Biochemist: The target is a plasmid stabilization protein from unclassified Acidobacteriota: MTFRVELAKGAEADLEELYLWVVERAPRQGAAWFNGLEQAILSLDRHPERCPLAPESVDPERPVRVLHYGRARHVYRILFSIDNAEPVVYVLHVRRGAREALGSPTFRAGRSSET

The starting binder is a nanobody, numbered sequentially along its chain: QLQLQESGPGLVKPSETLSLTCTVSGGSSKRDFLLGSWIRQPPGKGLEWIGHINLYGYANYNPSLENRVTISVDTSKNQFSLKLSSVTAADTAVYYCARNLFPFPGFLRFDYRGQGTLVTVSS

Predicted complex (target, then binder):
Amino acid sequence: MTFRVELAKGAEADLEELYLWVVERAPRQGAAWFNGLEQAILSLDRHPERCPLAPESVDPERPVRVLHYGRARHVYRILFSIDNAEPVVYVLHVRRGAREALGSPTFRAGRSSET
Amino acid sequence: QLQLQESGPGLVKPSETLSLTCTVSGGSSKRDFLLGSWIRQPPGKGLEWIGHINLYGYANYNPSLENRVTISVDTSKNQFSLKLSSVTAADTAVYYCARNLFPFPGFLRFDYRGQGTLVTVSS
């Protein structure tokens, strides 16, 4: 089953702030990093239930799952919900994690061809 | 309120270069000019993303066009531009400039877009 992937307003706001922060620090490398983030989000179109429930998932009728993106000290949490009837994945937020959690699924961007 | 306006020639001869400028007005912060995009809509067809550029000059392009397209930015004039070389009749379209919040081509999301300008490629 293939899901549409949609960004909620909260996720859009998170991404705008994140993009500004990233390009101020690494203008060239930030674009490649953001391409990988988009690929991670789009990967939720298949098997989104592979991702564990997030700690934010407090309503059993509205499960919230998490996909990690990034490396080591720079891990981001992509929080999303699944609507199997549509079908659609709603990306709710993109929030910074403290560190890459041991054993958590983590989407990693491929290496940029630029050096 | 932020406004975007396309400008440039409406008629371009085959094999020549299409050149457009987007002027961004009404903004007051780095965020307002952070990411500019070009999109087009050929007659009777859907929207096609051409590319985008950030205020630091880093651009990404649609792979189908990347060998013919250049996008540039002039932050001193609050402008960004499109050059599309070696045009053919297939490049006839309404061209729009837009501001994106973030660079996700798979989620074409514009909070501000220009009115569009028709560019016809014809002898």

Where does it sit?

Structural biologist: Across target helices, an adjoining strand and a loop, on a surface mixing hydrophobic side chains with glutamates. All structures and outcomes here are predicted, with no binding measured.

Biochemist: What does the replacement Phe104Ser do in the binder's CDR3?

Structural biologist: Phe104 nestles among target Leu15, Phe34, Leu37, Glu38 and Ile41. The variant scores far below the start, which remains our reference, the best design so far. Serine only grazes Glu38 and Leu42, probably leaving a hydrophobic hollow unfilled.

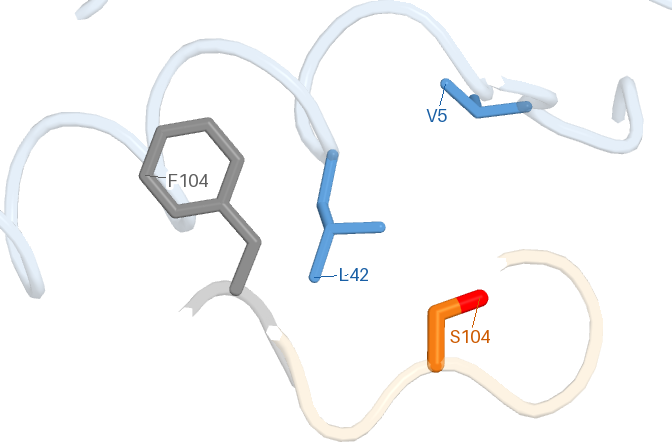
Phe104Ser near target Val5 and Leu42, old binder overlaid on the new pose, with the old side chain gray, the new orange and target residues blue. Dashes in these pictures mark polar contacts in a single prediction; a bond that most other predictions lack is treated as absent in the text.

Biochemist: And Gly106Arg?

Structural biologist: Gly106 hydrogen-bonds through its backbone to target Glu38. Arginine is expected to help and joins the reference. It keeps that bond and lies against Glu38 and Leu42, plausibly covering surface that glycine cannot.

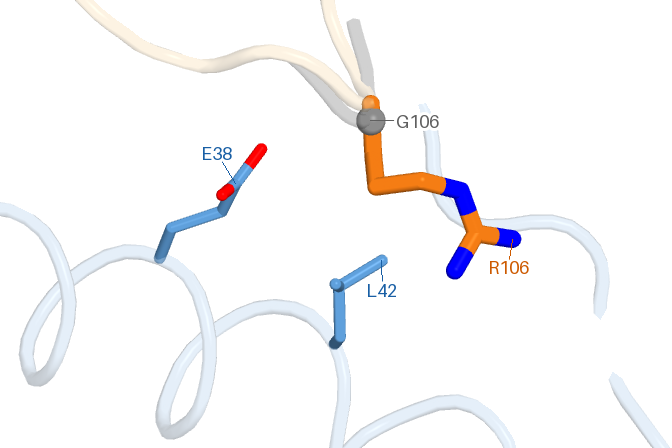
Gly106Arg beside target Glu38 and Leu42.

Biochemist: What about Arg106His?

Structural biologist: This exchanges the side chain resting on target Glu38 and Leu42. It scores about level, so arginine stays. Histidine preserves those contacts, and its extra hydrogen bond to Glu38 apparently adds little.

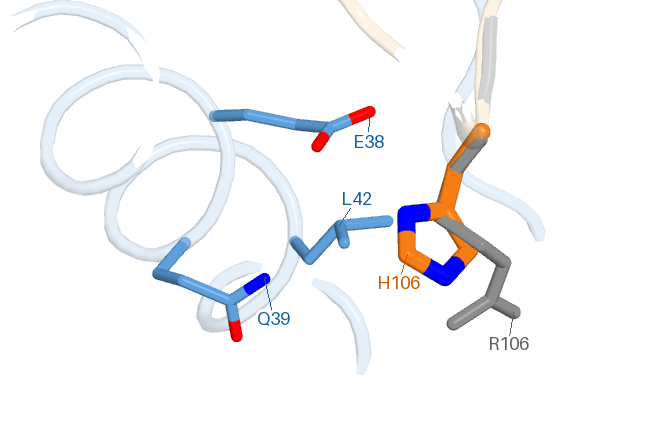
Arg106His with target Glu38, Gln39 and Leu42.

Biochemist: Next door, Phe107Val?

Structural biologist: Phe107 spans the target's strand, at Val5 and Leu7, and helix, at Glu38, Ile41 and Leu42. Valine is expected to hurt badly. The binder cannot be placed reliably, perhaps because valine is too short to bridge them.

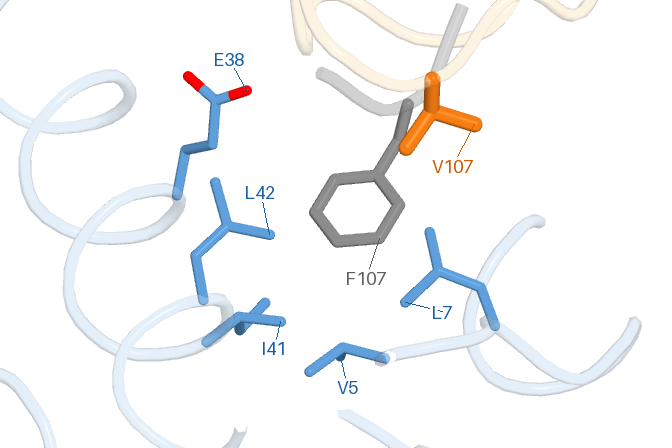
Phe107Val with target Val5, Leu7, Glu38, Ile41 and Leu42.

Biochemist: How does Asn54Phe + Phe104Leu fare?

Structural biologist: Asn54, in CDR2, hydrogen-bonds to target Tyr19, while Phe104 fills its hollow. The pair scores far below the reference. Phe54 meets target Tyr19, Gly30 and Ala31 without that bond; Leu104 retains Leu15, Phe34 and Glu38 but loses Leu37 and Ile41. This round cannot apportion the blame.

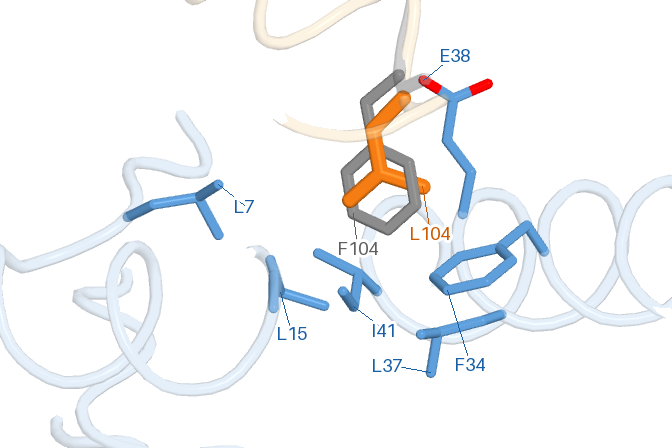
Phe104Leu amid target Leu15, Phe34, Leu37, Glu38 and Ile41.

Biochemist: And Asn100Gln + Phe104Leu?

Structural biologist: Unlike Phe104, Asn100 has no lasting target contact. This pair scores above the reference, and both replacements carry forward. Gln100 makes no stable contact either, Leu104 sits as in the previous round, and binder Asn54 loses its bond to target Tyr19, so contacts don't explain the gain. Leucine is evidently acceptable here, making Phe54 the likelier culprit earlier.

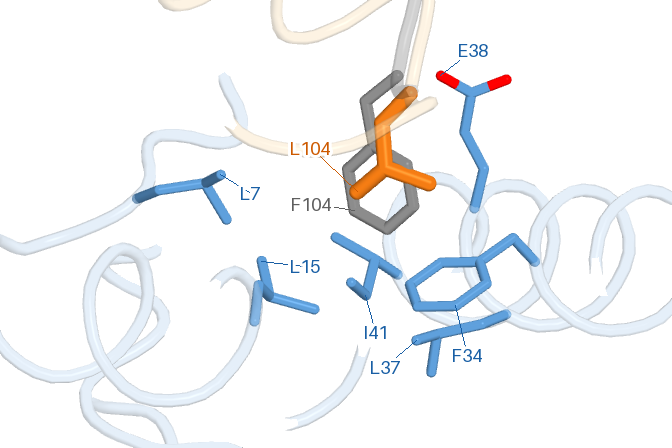
Phe104Leu with target Leu7, Leu15, Phe34 and Glu38.

Biochemist: What happens with Leu101Asp?

Structural biologist: Leu101 only brushes target Glu16 and Tyr19. Aspartate scores far below it, leaving no dependable pose. Repulsion from Glu16 may contribute.

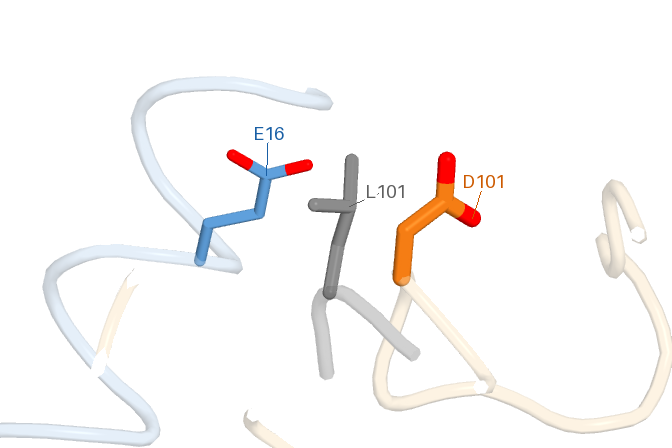
Leu101Asp near target Glu16.

Biochemist: Over in CDR1, Leu34Met?

Structural biologist: Leu34 leans on target Leu20 and Val23. The outcome is essentially unchanged, and leucine stays. Methionine also reaches Tyr19, and binder Tyr56 gains a hydrogen bond to target Glu24, but either hydrophobic side chain seems sufficient.

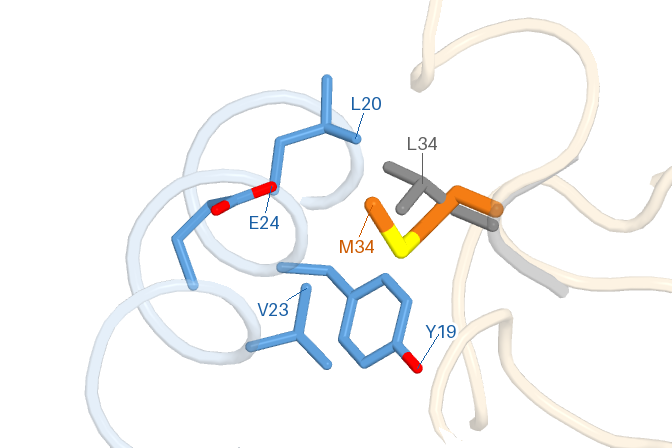
Leu34Met with target Tyr19, Leu20, Val23 and Glu24.

Biochemist: And Leu34Met + Arg109His?

Structural biologist: Leu34 covers that same patch, while Arg109 lies against target Glu12 in a salt bridge. Together they are expected to hurt greatly. Met34 again adds Tyr19; His109 touches Glu12 without the bridge, the likelier cause.

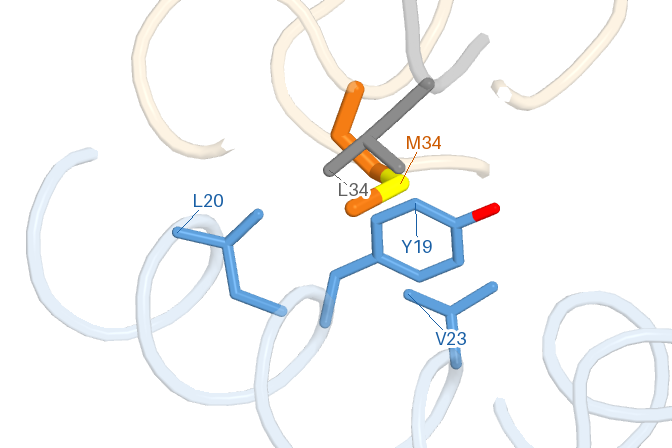
Leu34Met against target Tyr19, Leu20 and Val23.

Biochemist: Then Arg109His alone?

Structural biologist: That isolates the partner of target Glu12, and it too scores far below the reference. Histidine touches and hydrogen-bonds to Glu12 but, being mostly neutral, probably cannot replace the charge pairing.

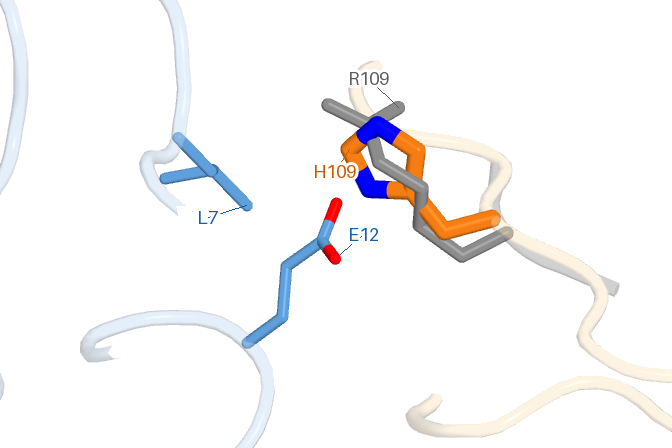
Arg109His beside target Leu7 and Glu12.

Biochemist: What of Tyr56Phe + Tyr58Arg in CDR2?

Structural biologist: Tyr56 rests on target Val23 and Pro27, Tyr58 on Pro27 and Arg28. The pair scores below the reference. Phe56 keeps only Pro27, and Arg58 finds no settled contact, possibly repelled by Arg28, though neither replacement is isolated.

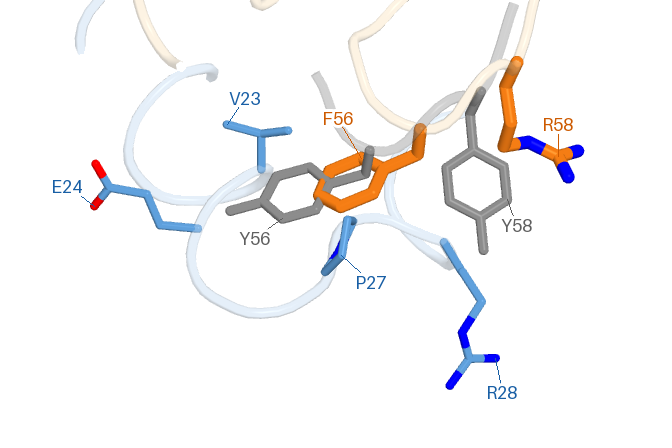
Tyr56Phe + Tyr58Arg with target Val23, Glu24, Pro27 and Arg28.

Biochemist: How about Leu101Tyr?

Structural biologist: The leucine skims target Glu16 and Tyr19. Tyrosine is expected to hurt severely. It settles against Glu16, which hardly explains the drop; since aspartate also fares poorly, the loop may need a modest, nonpolar residue here.

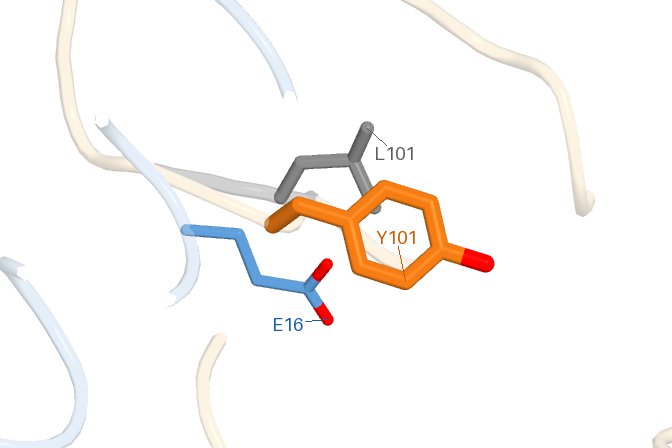
Leu101Tyr next to target Glu16.

Biochemist: And Tyr58Leu?

Structural biologist: Tyr58 covers Pro27 and Arg28 in the target's loop. Leucine scores about the same and is not adopted. It keeps both contacts, suggesting the ring is dispensable.

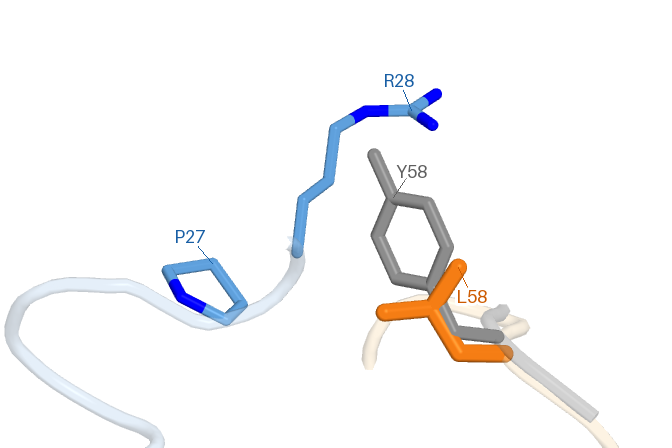
Tyr58Leu against target Pro27 and Arg28.

Biochemist: Back in CDR3, Phe102Val + Pro105Lys?

Structural biologist: Phe102 contacts target Leu7, Glu12 and Leu15, while Pro105 scarcely reaches Glu38. The variant lands far below the reference. Lys105 gains a backbone hydrogen bond to Glu38, but Val102 loses Leu7. The missing ring is a plausible, unisolated cause.

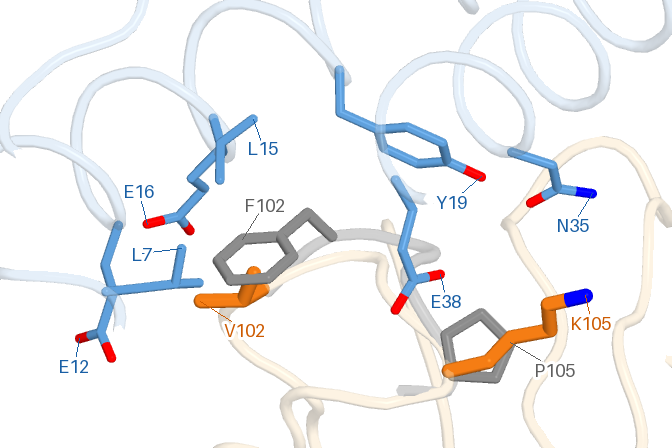
Phe102Val + Pro105Lys with target Leu7, Glu12, Leu15 and Glu38.

Biochemist: What about Phe102Tyr + Arg109Tyr?

Structural biologist: Both old residues touch target Glu12, Arg109 through its salt bridge. The combination is expected to hurt substantially. Tyr102 keeps the ring's contacts and hydrogen-bonds to Glu12, while Tyr109 touches Glu12 without a charge. The lost bridge could explain this, as with histidine, though Tyr102 may contribute.

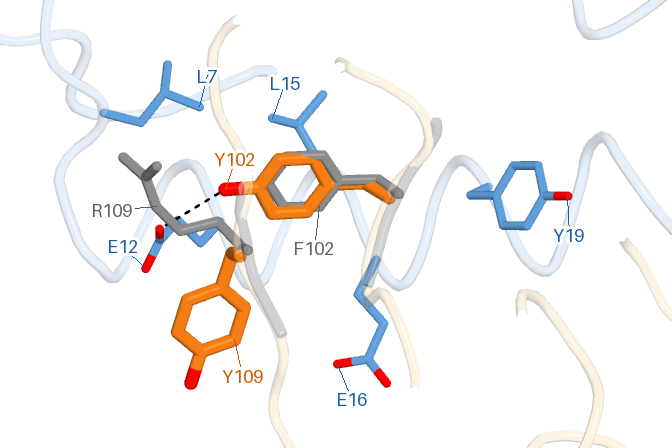
Phe102Tyr + Arg109Tyr with target Leu7, Glu12 and Leu15.

Biochemist: And Pro105Arg?

Structural biologist: Pro105 makes only glancing contact with target Glu38. Arginine scores above it and enters the reference. The backbones of binder Arg105 and Phe107 now both hydrogen-bond to Glu38, although Leu104 loses target Leu15. Proline lacks an amide hydrogen, so removing it probably lets the loop cradle the carboxylate. Lys105 makes such a bond too, pointing further to Val102 in that earlier pair.

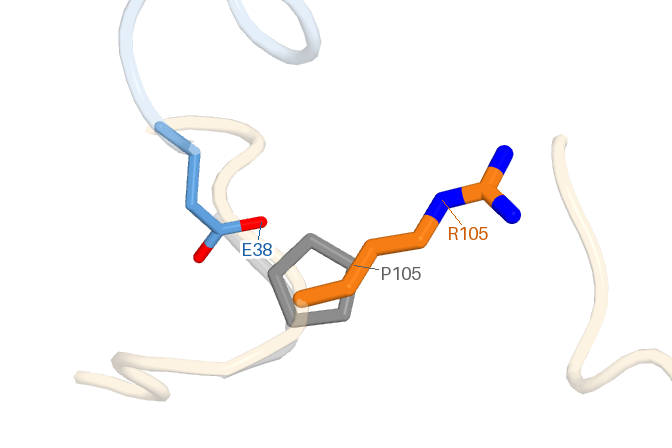
Pro105Arg beside target Glu38.

Biochemist: How does Leu101Lys + Phe107Gln do?

Structural biologist: Leu101 now rests on target Glu16, and Phe107 bridges strand and helix. This scores far below the reference. Lys101 merely grazes target Glu12 and Glu16 despite its complementary charge, and Gln107 holds no persistent contact. Lost hydrophobic packing is the likely cost, with both positions suspect.

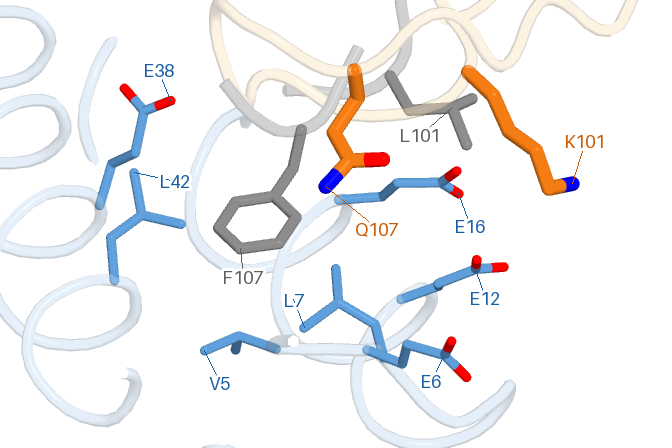
Leu101Lys + Phe107Gln with target Val5, Leu7, Glu12, Glu16 and Glu38.

Biochemist: And Asn60Asp + Leu104Asn?

Structural biologist: Asn60 lightly touches target Ala31; Leu104 sits against Phe34 and Glu38. The pair is expected to hurt heavily, and no trustworthy pose emerges. A polar residue at 104 may be unsuitable, as with serine, but Asp60 cannot be excluded.

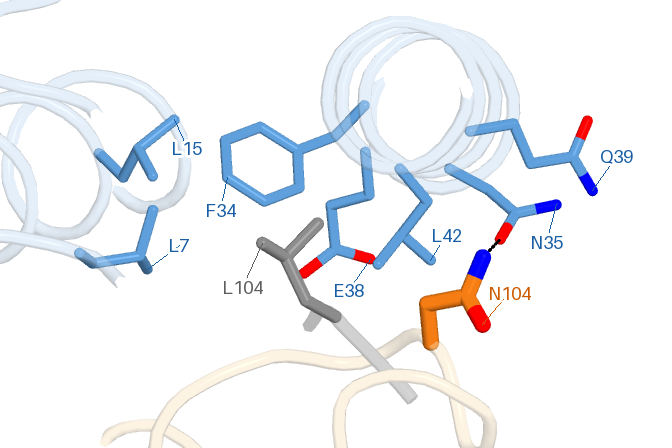
Leu104Asn with target Leu15, Phe34 and Glu38.

Biochemist: What about Pro103Asp + Arg106Gln?

Structural biologist: Pro103 lies against target Tyr19 and Phe34, Arg106 against Glu38 and Leu42. The result falls far below the reference, with the binder's placement uncertain. Because 106 accepts histidine, I suspect the charge introduced beside aromatic rings, though the effects aren't separated.

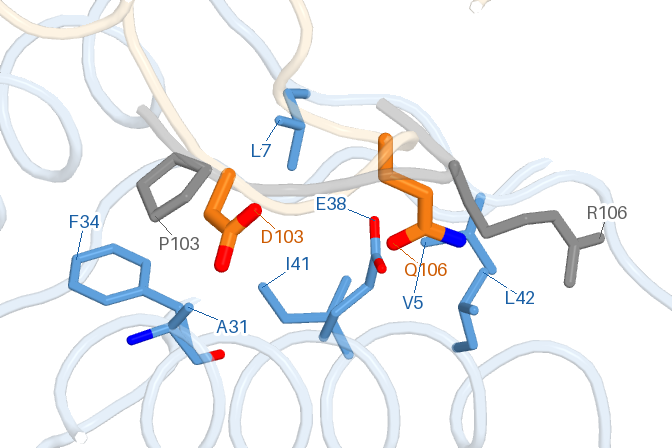
Pro103Asp + Arg106Gln overlaid on the reference pose, with target Phe34, Glu38 and Leu42.

Biochemist: Which design comes out best overall?

Structural biologist: The one carrying Asn100Gln + Phe104Leu + Pro105Arg + Gly106Arg, which scores far above the start and has a confidently predicted interface: QLQLQESGPGLVKPSETLSLTCTVSGGSSKRDFLLGSWIRQPPGKGLEWIGHINLYGYANYNPSLENRVTISVDTSKNQFSLKLSSVTAADTAVYYCARQLFPLRRFLRFDYRGQGTLVTVSS

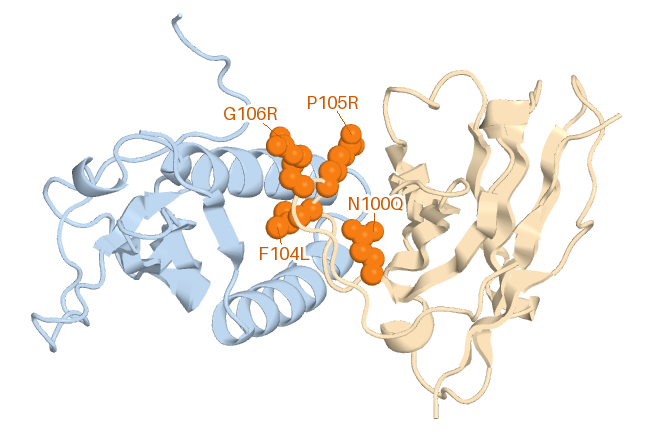
The final complex, target pale blue and binder pale orange, with side chains differing from the start as orange spheres.

Biochemist: So what does this target want from a binder?

Structural biologist: The predictions favor a hydrophobic CDR3 core: Phe102 on target Leu7 and Leu15, Pro103 on Tyr19 and Phe34, leucine or phenylalanine at 104, and Phe107 spanning strand and helix. Leucine's gain at 104 appears only alongside Gln100.

Around that core, they favor Arg109 paired with target Glu12, backbone hydrogen bonds from binder 105 through 107 to target Glu38, and arginine or histidine at 106 covering Leu42. Binder positions 34 and 58 seem more forgiving, provided their packing survives.

The predictions argue against small or polar residues in the core, removing the charge at 109, and exchanging Leu101 for something charged or bulky. An extra contact alone is no assurance of a gain.